A lone tryptophan sat in a loop at the edge of our site, next to two strands joined by a short turn. The target was a gamma carbonic anhydrase family protein from Thermus scotoductus, and the binder a 66-residue minibinder. Every structure and binding effect I'll describe was computed, with nothing measured.

Here was the target: GEGASIWFAAVVRGDLERVVIGPGSNVQDGAVLHADPGFPCLLGAGVTVGHRAVVHGAVVPPGMEIPEGALALGVPARVKGPAEPPGNAPRYRALAERYRKGLLAMDLPRRYRLTLRGQDALNPFSELHLHLKRTRKEALEALRRASQGFPLALEEALPLVEEGFLAPE

And the starting design: MSEVDVETDNGVLEIRFRAPGMTAVIEQQGDLITLRFFSADESATLVISEEELAKPRRYRVVLEPS

Modelled complex:
């Protein structure tokens, strides 16, 4: 990303998948960003991916620091396995902070697919729909836009992916 | 031939692989970002400056036998 120190990353993709690196992100030597079909690898602004770390089909929130040698999975990304940040983590965090001035890259809208649960949420006769209509009308509006092929901002989509209503496209 | 779409805008780098089994190696040297793409016996290289990364740009990269 803009003003970031990107030294090396290898990307292995399946069918019709994408990798996104937000501004100010620092992807260090030996780091690997893997995207699986249906699970793009998305890095927010100011993310640090440590030496030899692996990010696999994950959506990494802005500012997240993935330690050297760690495996990060999921939406939102979670570090799996031993997370022993060496003395390098503060250094890389400082670099990412300096370059975070790049705007809002992970705020750019992306397309998501509805899961079966997401489809049920849009069924006007389901209990799930009625519950969301009373308590989270904005979530229903987002699911409807996704069903129509409109992109969603990451901030809007993340909770819905986490709750199983959406999957990355 | 394998293809890769690359888009930039406002510091975002997006790489969309149009075929299975593709790999990209990304390296920065100074203000230049080199993207090396590989698929089977094909490859291609795209070099982007930090200035270009800041602007809305779209690249269609077609891999060639190497």
């Amino acid at each position: 990303g803009e003003g970031a120190s990107i030294w090396f990353a290898a990307v292995v993709r399946g069918d019709l998948e994408r990798v996104v690196i937000g501004p100010g992100s620092n992807v260090q030597d030996g780091a690997v960003l893997h995207a699986d079909p249906g699970f793009p690898c998305l890095l927010g602004a100011g993310v640090t991916v440590g030496h030899r770390a692996v990010v696999h089909g994950a959506v990494v929130p802005p500012g997240m620091e993935i330690p050297e040698g760690a495996l990060a999975l999921g939406v939102p990304a979670r570090v799996k396995g031993p997370a022993e940040p060496p003395g390098n983590a503060p250094r890389y965090r400082a670099l990412a902070e300096r370059y975070r001035k790049g705007l809002l890259a992970m705020d750019l809208p992306r397309r998501y697919r509805l899961t079966l649960r997401g489809q049920d949420a849009l069924n006007p006769f389901s209990e799930l729909h009625l519950h969301l209509k009373r308590t989270r009308k904005e979530a229903l509006e987002a699911l409807r836009r996704a069903s129509q092929g409109f992109p969603l901002a990451l901030e809007e989509a993340l909770p819905l992916v986490e709750e199983g209503f959406l999957a990355p496209e | 031939m394998s293809e890769v779409d690359v888009e930039t805008d406002n510091g975002v780098l997006e790489i969309r692989f149009r075929a299975p089994g593709m790999t990209a190696v990304i390296e920065q040297q100074g203000d230049l970002i080199t993207l090396r793409f590989f698929s089977a016996d094909e490859s291609a290289t795209l070099v982007i400056s930090e200035e270009e990364l800041a602007k809305p740009r779209r690249y269609r990269v077609v891999l060639e036998p190497s």

At the outset, the binder's second strand paired with the target: Leu13, Ile15 and Phe17 made backbone hydrogen bonds to target Ile21, Val19 and Glu17, respectively. Each variant was compared with the best design so far, which I'll call the template.

For the L13E and E27T variant, the interface was predicted to bind worse. Binder Leu13 had rested against target Ile21, while Glu27, on the binder's third strand, had only grazed target Trp7. The variant could not be placed reliably. A charge beside isoleucine was plausibly unwelcome, but I couldn't separate the two substitutions.

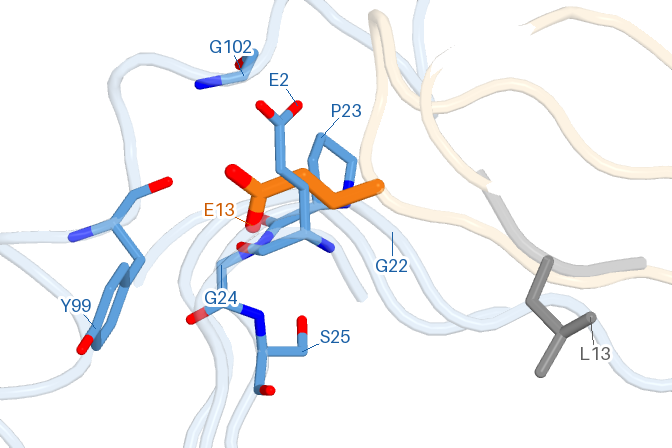
L13E on the earlier pose, with the old side chain gray, the new one orange, and target residues including Gly22, Pro23 and Tyr99 blue. These views use one predicted model apiece and draw its polar contacts as dashes; the description keeps to bonds found in a majority of the models.

F17H with L53Y was probably a worse binder, by the prediction. Binder Phe17 had paired with target Glu17, whereas Leu53, in the binder's helix, had no lasting contact. No trustworthy pose emerged, so I could only suspect that the smaller, more polar histidine was a poor stand-in for phenylalanine.

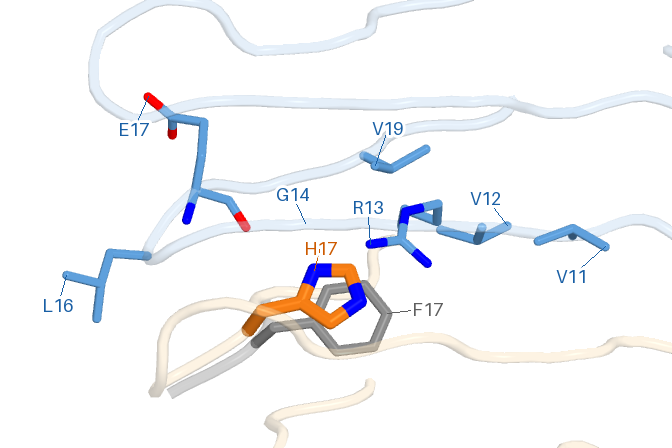
F17H among target residues including Val12, Arg13, Gly14 and Glu17.

For A19S, the predicted outcome was a gain of affinity. In the loop between the binder's second and third strands, Ala19 had just brushed target Gly14. Ser19 made a backbone hydrogen bond with target Leu16, as the binder shifted and its Glu14 left target Arg18. Since the new bond joined main chains, serine may have helped by changing the loop's shape. This variant became the template.

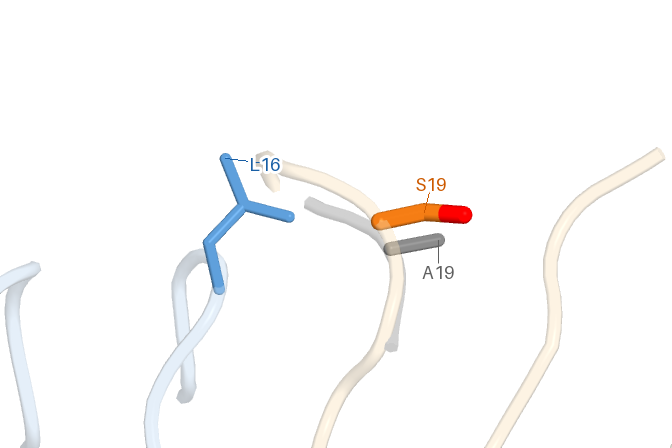
A19S beside target Leu16.

P20I with E27K was predicted to weaken binding greatly. Pro20, in that same binder loop, had leaned on target Leu16, and binder Glu27 had skimmed target Phe8. The variant had no dependable pose, so contacts could not explain the loss.

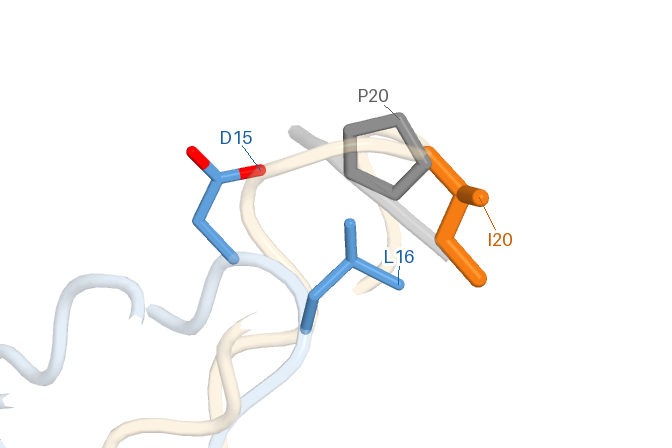
P20I on the earlier pose, with target Asp15 and Leu16.

With L13I and R16E, the modelled interface bound worse. Binder Ile13 kept the backbone bond to target Ile21, but its side chain lay against target Trp7 instead. Binder Glu16 rested on target Arg18 as Arg16 had, without the opposing positive charges. The binder moved, however, and its Gln28 lost a hydrogen bond to the backbone of target Ile6. Any relief of repulsion apparently fell short.

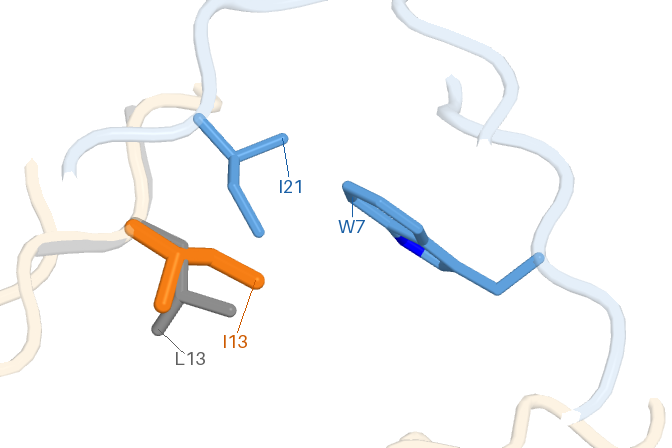
L13I with target Trp7 and Ile21, the old binder laid onto the new pose.

Q28H with L53I was computed to be a probably poorer binder. In a shifted pose, binder His28 only brushed target Ile6, Trp7 and Phe8, without glutamine's hydrogen bond. Binder position 53 made no stable contact either way. The missing bond was the visible difference, though that did not establish it as the cause.

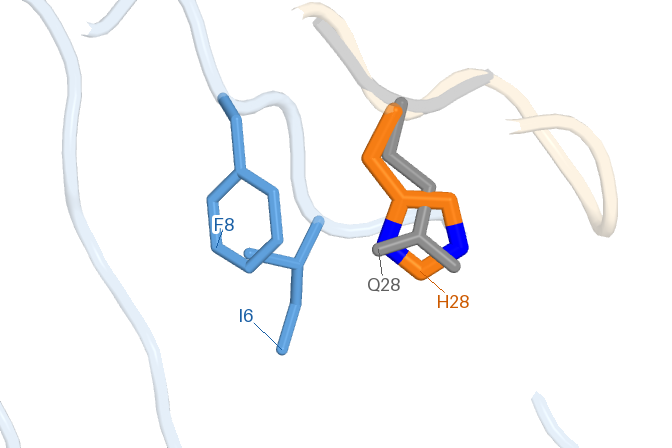
Q28H near target Ile6 and Phe8, overlaid on the new pose.

For P20Q with Q28A, the prediction was essentially no change in affinity. The binder shifted, with Gln20 lying against target Leu16 as proline had, and Ala28 giving up the bond to target Ile6. So that bond seemed dispensable, unless Gln20 made up for it. The template stayed as it was.

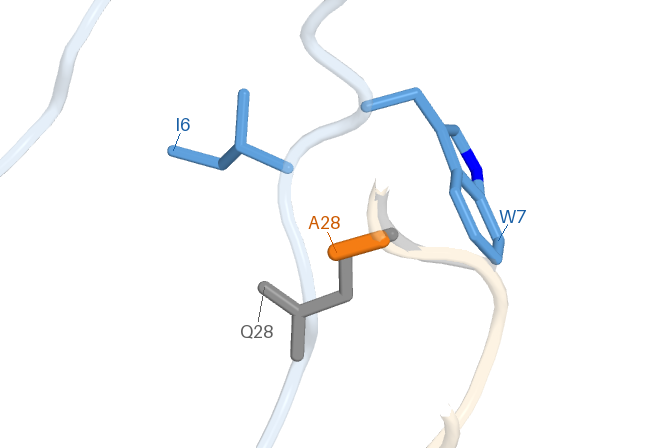
Q28A near target Ile6 and Trp7, overlaid on the new pose.

F17N with S19T sharply weakened predicted binding. In the template, binder Phe17 had covered target Val12, Arg13 and Gly14; the small, polar Asn17 scarcely reached the turn and lost the pairing with target Glu17. Binder Thr19 held no steady contact. As the pose moved, binder Pro20 left target Leu16, and binder Met22 lost its backbone bond to target Gly14. Either substitution could have loosened the loop.

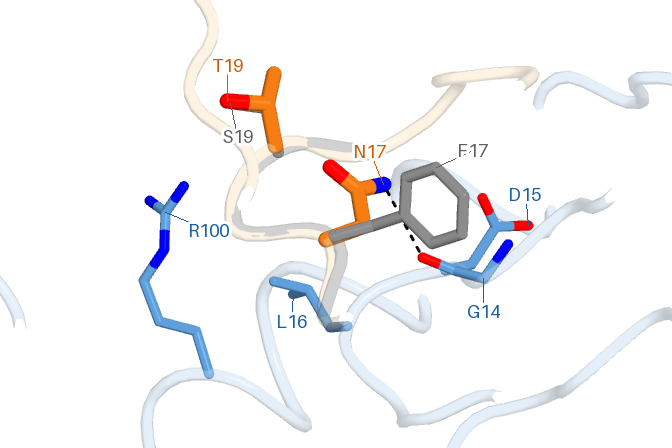
F17N and S19T with target Gly14, Asp15, Leu16 and Arg100, overlaid on the new pose.

For the N10H and L13F variant, the interface was expected to bind far worse. His10, in a binder loop, grazed target Pro23 just as asparagine had. Binder Phe13 kept both the backbone bond and the packing with target Ile21. The pose shifted, perhaps to accommodate the ring, but the contacts did not explain so large a loss.

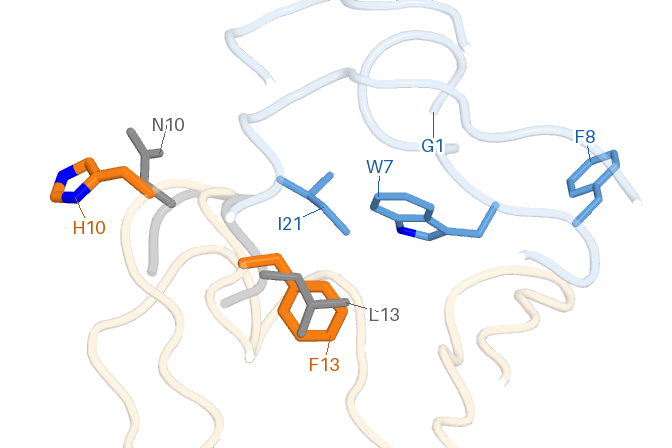
L13F and N10H with target Gly1, Trp7, Phe8 and Ile21.

L13I alone gave what was probably a much worse binder in the calculation. The backbone bond to target Ile21 survived, but the packing did not. The binder shifted, its Glu27 meeting target Ala9 and its Gln28 losing the bond to target Ile6. Isoleucine is as hydrophobic as leucine but branches closer to the backbone, so I inferred that shape mattered here. The milder loss when R16E accompanied it suggested that Glu16 had offset some damage.

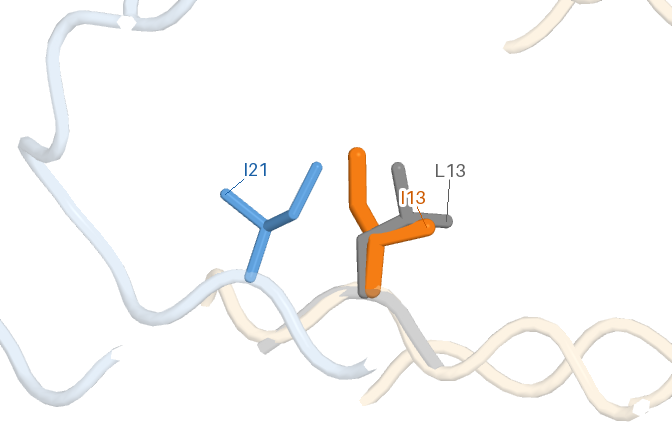
L13I beside target Ile21, overlaid on the new pose.

For R16E with P20D, the predicted outcome was a loss of affinity. Binder Glu16 again removed the like-charge pairing with target Arg18, but binder Asp20 created another, leaving target Leu16 to sit against target Asp15. The pose moved, and binder Gln28 again lost its bond. Repulsion between the aspartates was a plausible cost.

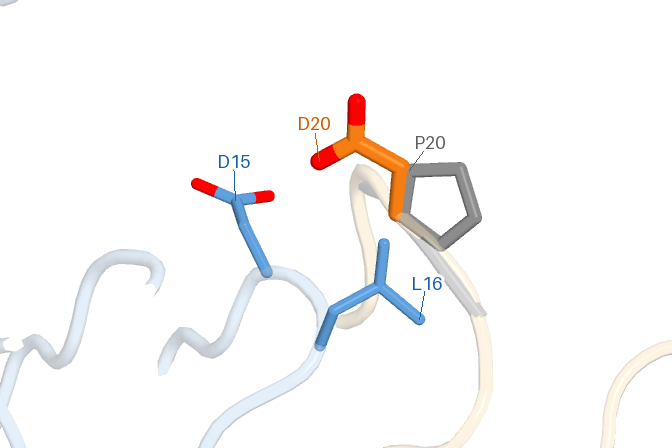
P20D with target Asp15 and Leu16, overlaid on the new pose.

P20R with A24V improved predicted binding. Binder Arg20 kept proline's contact with target Leu16 and extended to target Asp15. A long, positively charged side chain could suit that greasy and acidic pair, though no salt bridge appeared. On the third strand, binder Val24 retained alanine's backbone bond with target Val12. Elsewhere, binder Thr23 gained a hydrogen bond to target Arg13, and binder Val47 met target Pro109. Neither substitution could take sole credit, and both entered the template.

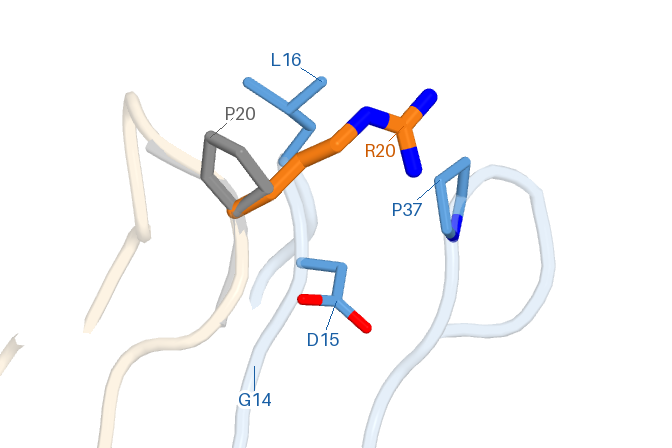
P20R with target Gly14, Asp15, Leu16 and Pro37, overlaid on the new pose.

With G21E and E27T, the modelled interface bound better. Glu21, in the binder's loop, preserved glycine's backbone hydrogen bond to target Asp15. Binder position 27 traded target Leu103 for target Ala9, while binder Val25 left target Tyr99. Threonine favors strands, which may have helped, but its effect was not isolated. Both substitutions were carried forward.

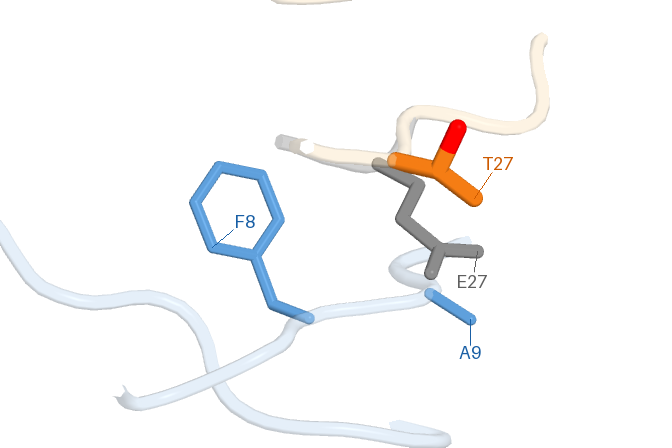
E27T with target Phe8 and Ala9, overlaid on the new pose.

T23P with I26V was predicted to weaken binding severely. Binder Thr23 had bonded to target Arg13, and binder Ile26 had paired with target Ala10 while touching target Val12. Both replacements made only glancing contacts, and in the shifted pose binder Met22 lost its bond to target Gly14. Proline lacks a backbone amide hydrogen and may have distorted the third strand; the shorter valine may also have cost packing.

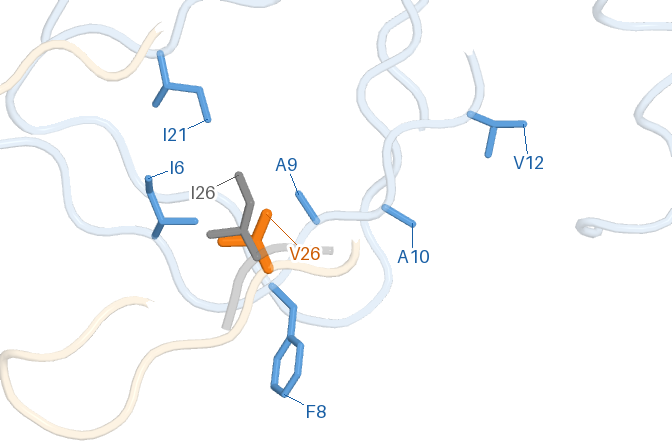
I26V among target residues including Phe8, Ala9, Ala10 and Val12.

V12W was probably a neutral change, according to the prediction. The binder's own Val12, on its second strand, had rested on target Pro23. Tryptophan reached target Val20, Gly22 and Gly44 as well, but binder Leu13 stopped packing against target Ile21. Gain and loss may have cancelled, and the template kept valine.

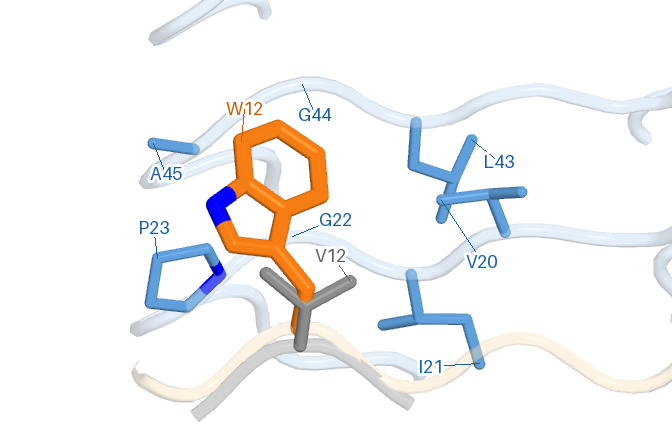
V12W among target residues including Val20, Ile21, Gly22, Pro23 and Gly44.

For L13I with R16I, the computed outcome was a large loss of affinity. Binder Leu13 and Arg16 had lain against target Ile21 and Arg18, and neither isoleucine kept a stable contact. The binder shifted, and its Glu21 lost the bond to target Asp15. Removing the like charge did not rescue a variant carrying L13I.

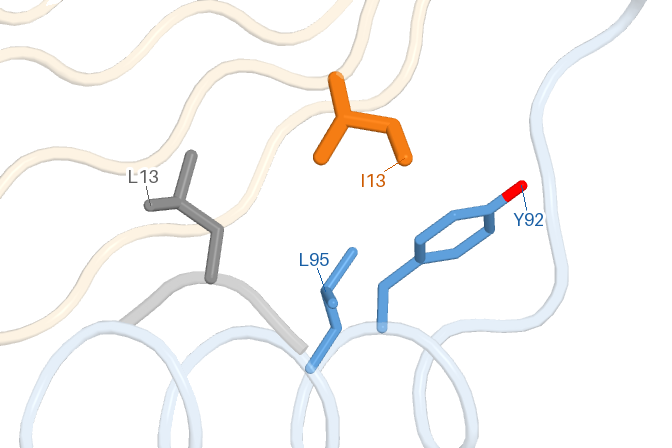
L13I with target Tyr92 and Leu95, overlaid on the new pose.

L13N with F17Y greatly weakened predicted binding. Both binder positions had combined backbone pairing with packing, Leu13 against target Ile21 and Phe17 across target Val12, Arg13 and Gly14. The variant had no reliable pose. Added polarity may have suited these spots poorly, but I couldn't apportion the loss.

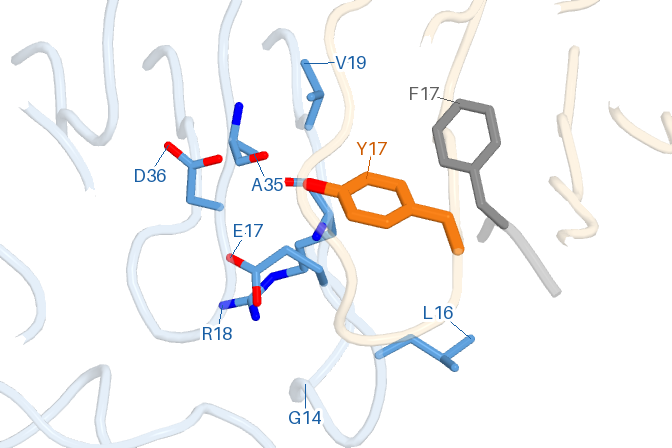
F17Y among target residues including Gly14, Leu16, Glu17 and Val19.

The best design, then, carried A19S, P20R, G21E, A24V and E27T. It was predicted to bind far better than the start, with a confidently modelled interface.

Its sequence was: MSEVDVETDNGVLEIRFRSREMTVVITQQGDLITLRFFSADESATLVISEEELAKPRRYRVVLEPS

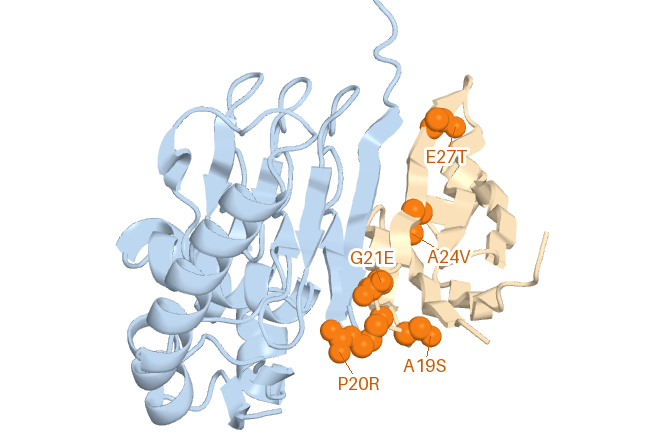
The final complex, with the target pale blue, the binder pale orange, and side chains that differ from the start as orange spheres.

So what did this target want? The predictions favored backbone pairing along both of its strands and around the turn. Binder Leu13, Ile15 and Phe17 paired with target Ile21, Val19 and Glu17, and binder Met22, Val24 and Ile26 with target Gly14, Val12 and Ala10. Between them, binder Ser19 and Glu21 held target Leu16 and Asp15 through their own backbones.

Among binder side chains, they favored leucine at 13 and serine at 19, both supported by single substitutions. Paired substitutions pointed to phenylalanine at 17, a long, positive arginine at 20, glutamate at 21, a hydrogen-bonding threonine at 23, and strand-forming valine, isoleucine and threonine at 24, 26 and 27. Binder Arg16 remained despite facing target Arg18, although its replacement was never tested alone.

The predictions argued against isoleucine at binder position 13 and, less directly, against polar or aromatic residues there, more polar residues at 17, an acid at 20, and proline at 23 combined with a shorter side chain at 26. Extra bulk at 12 brought no predicted gain. Above all, they favored side chains that kept both binder strands paired with the target and the loop between them seated on its turn.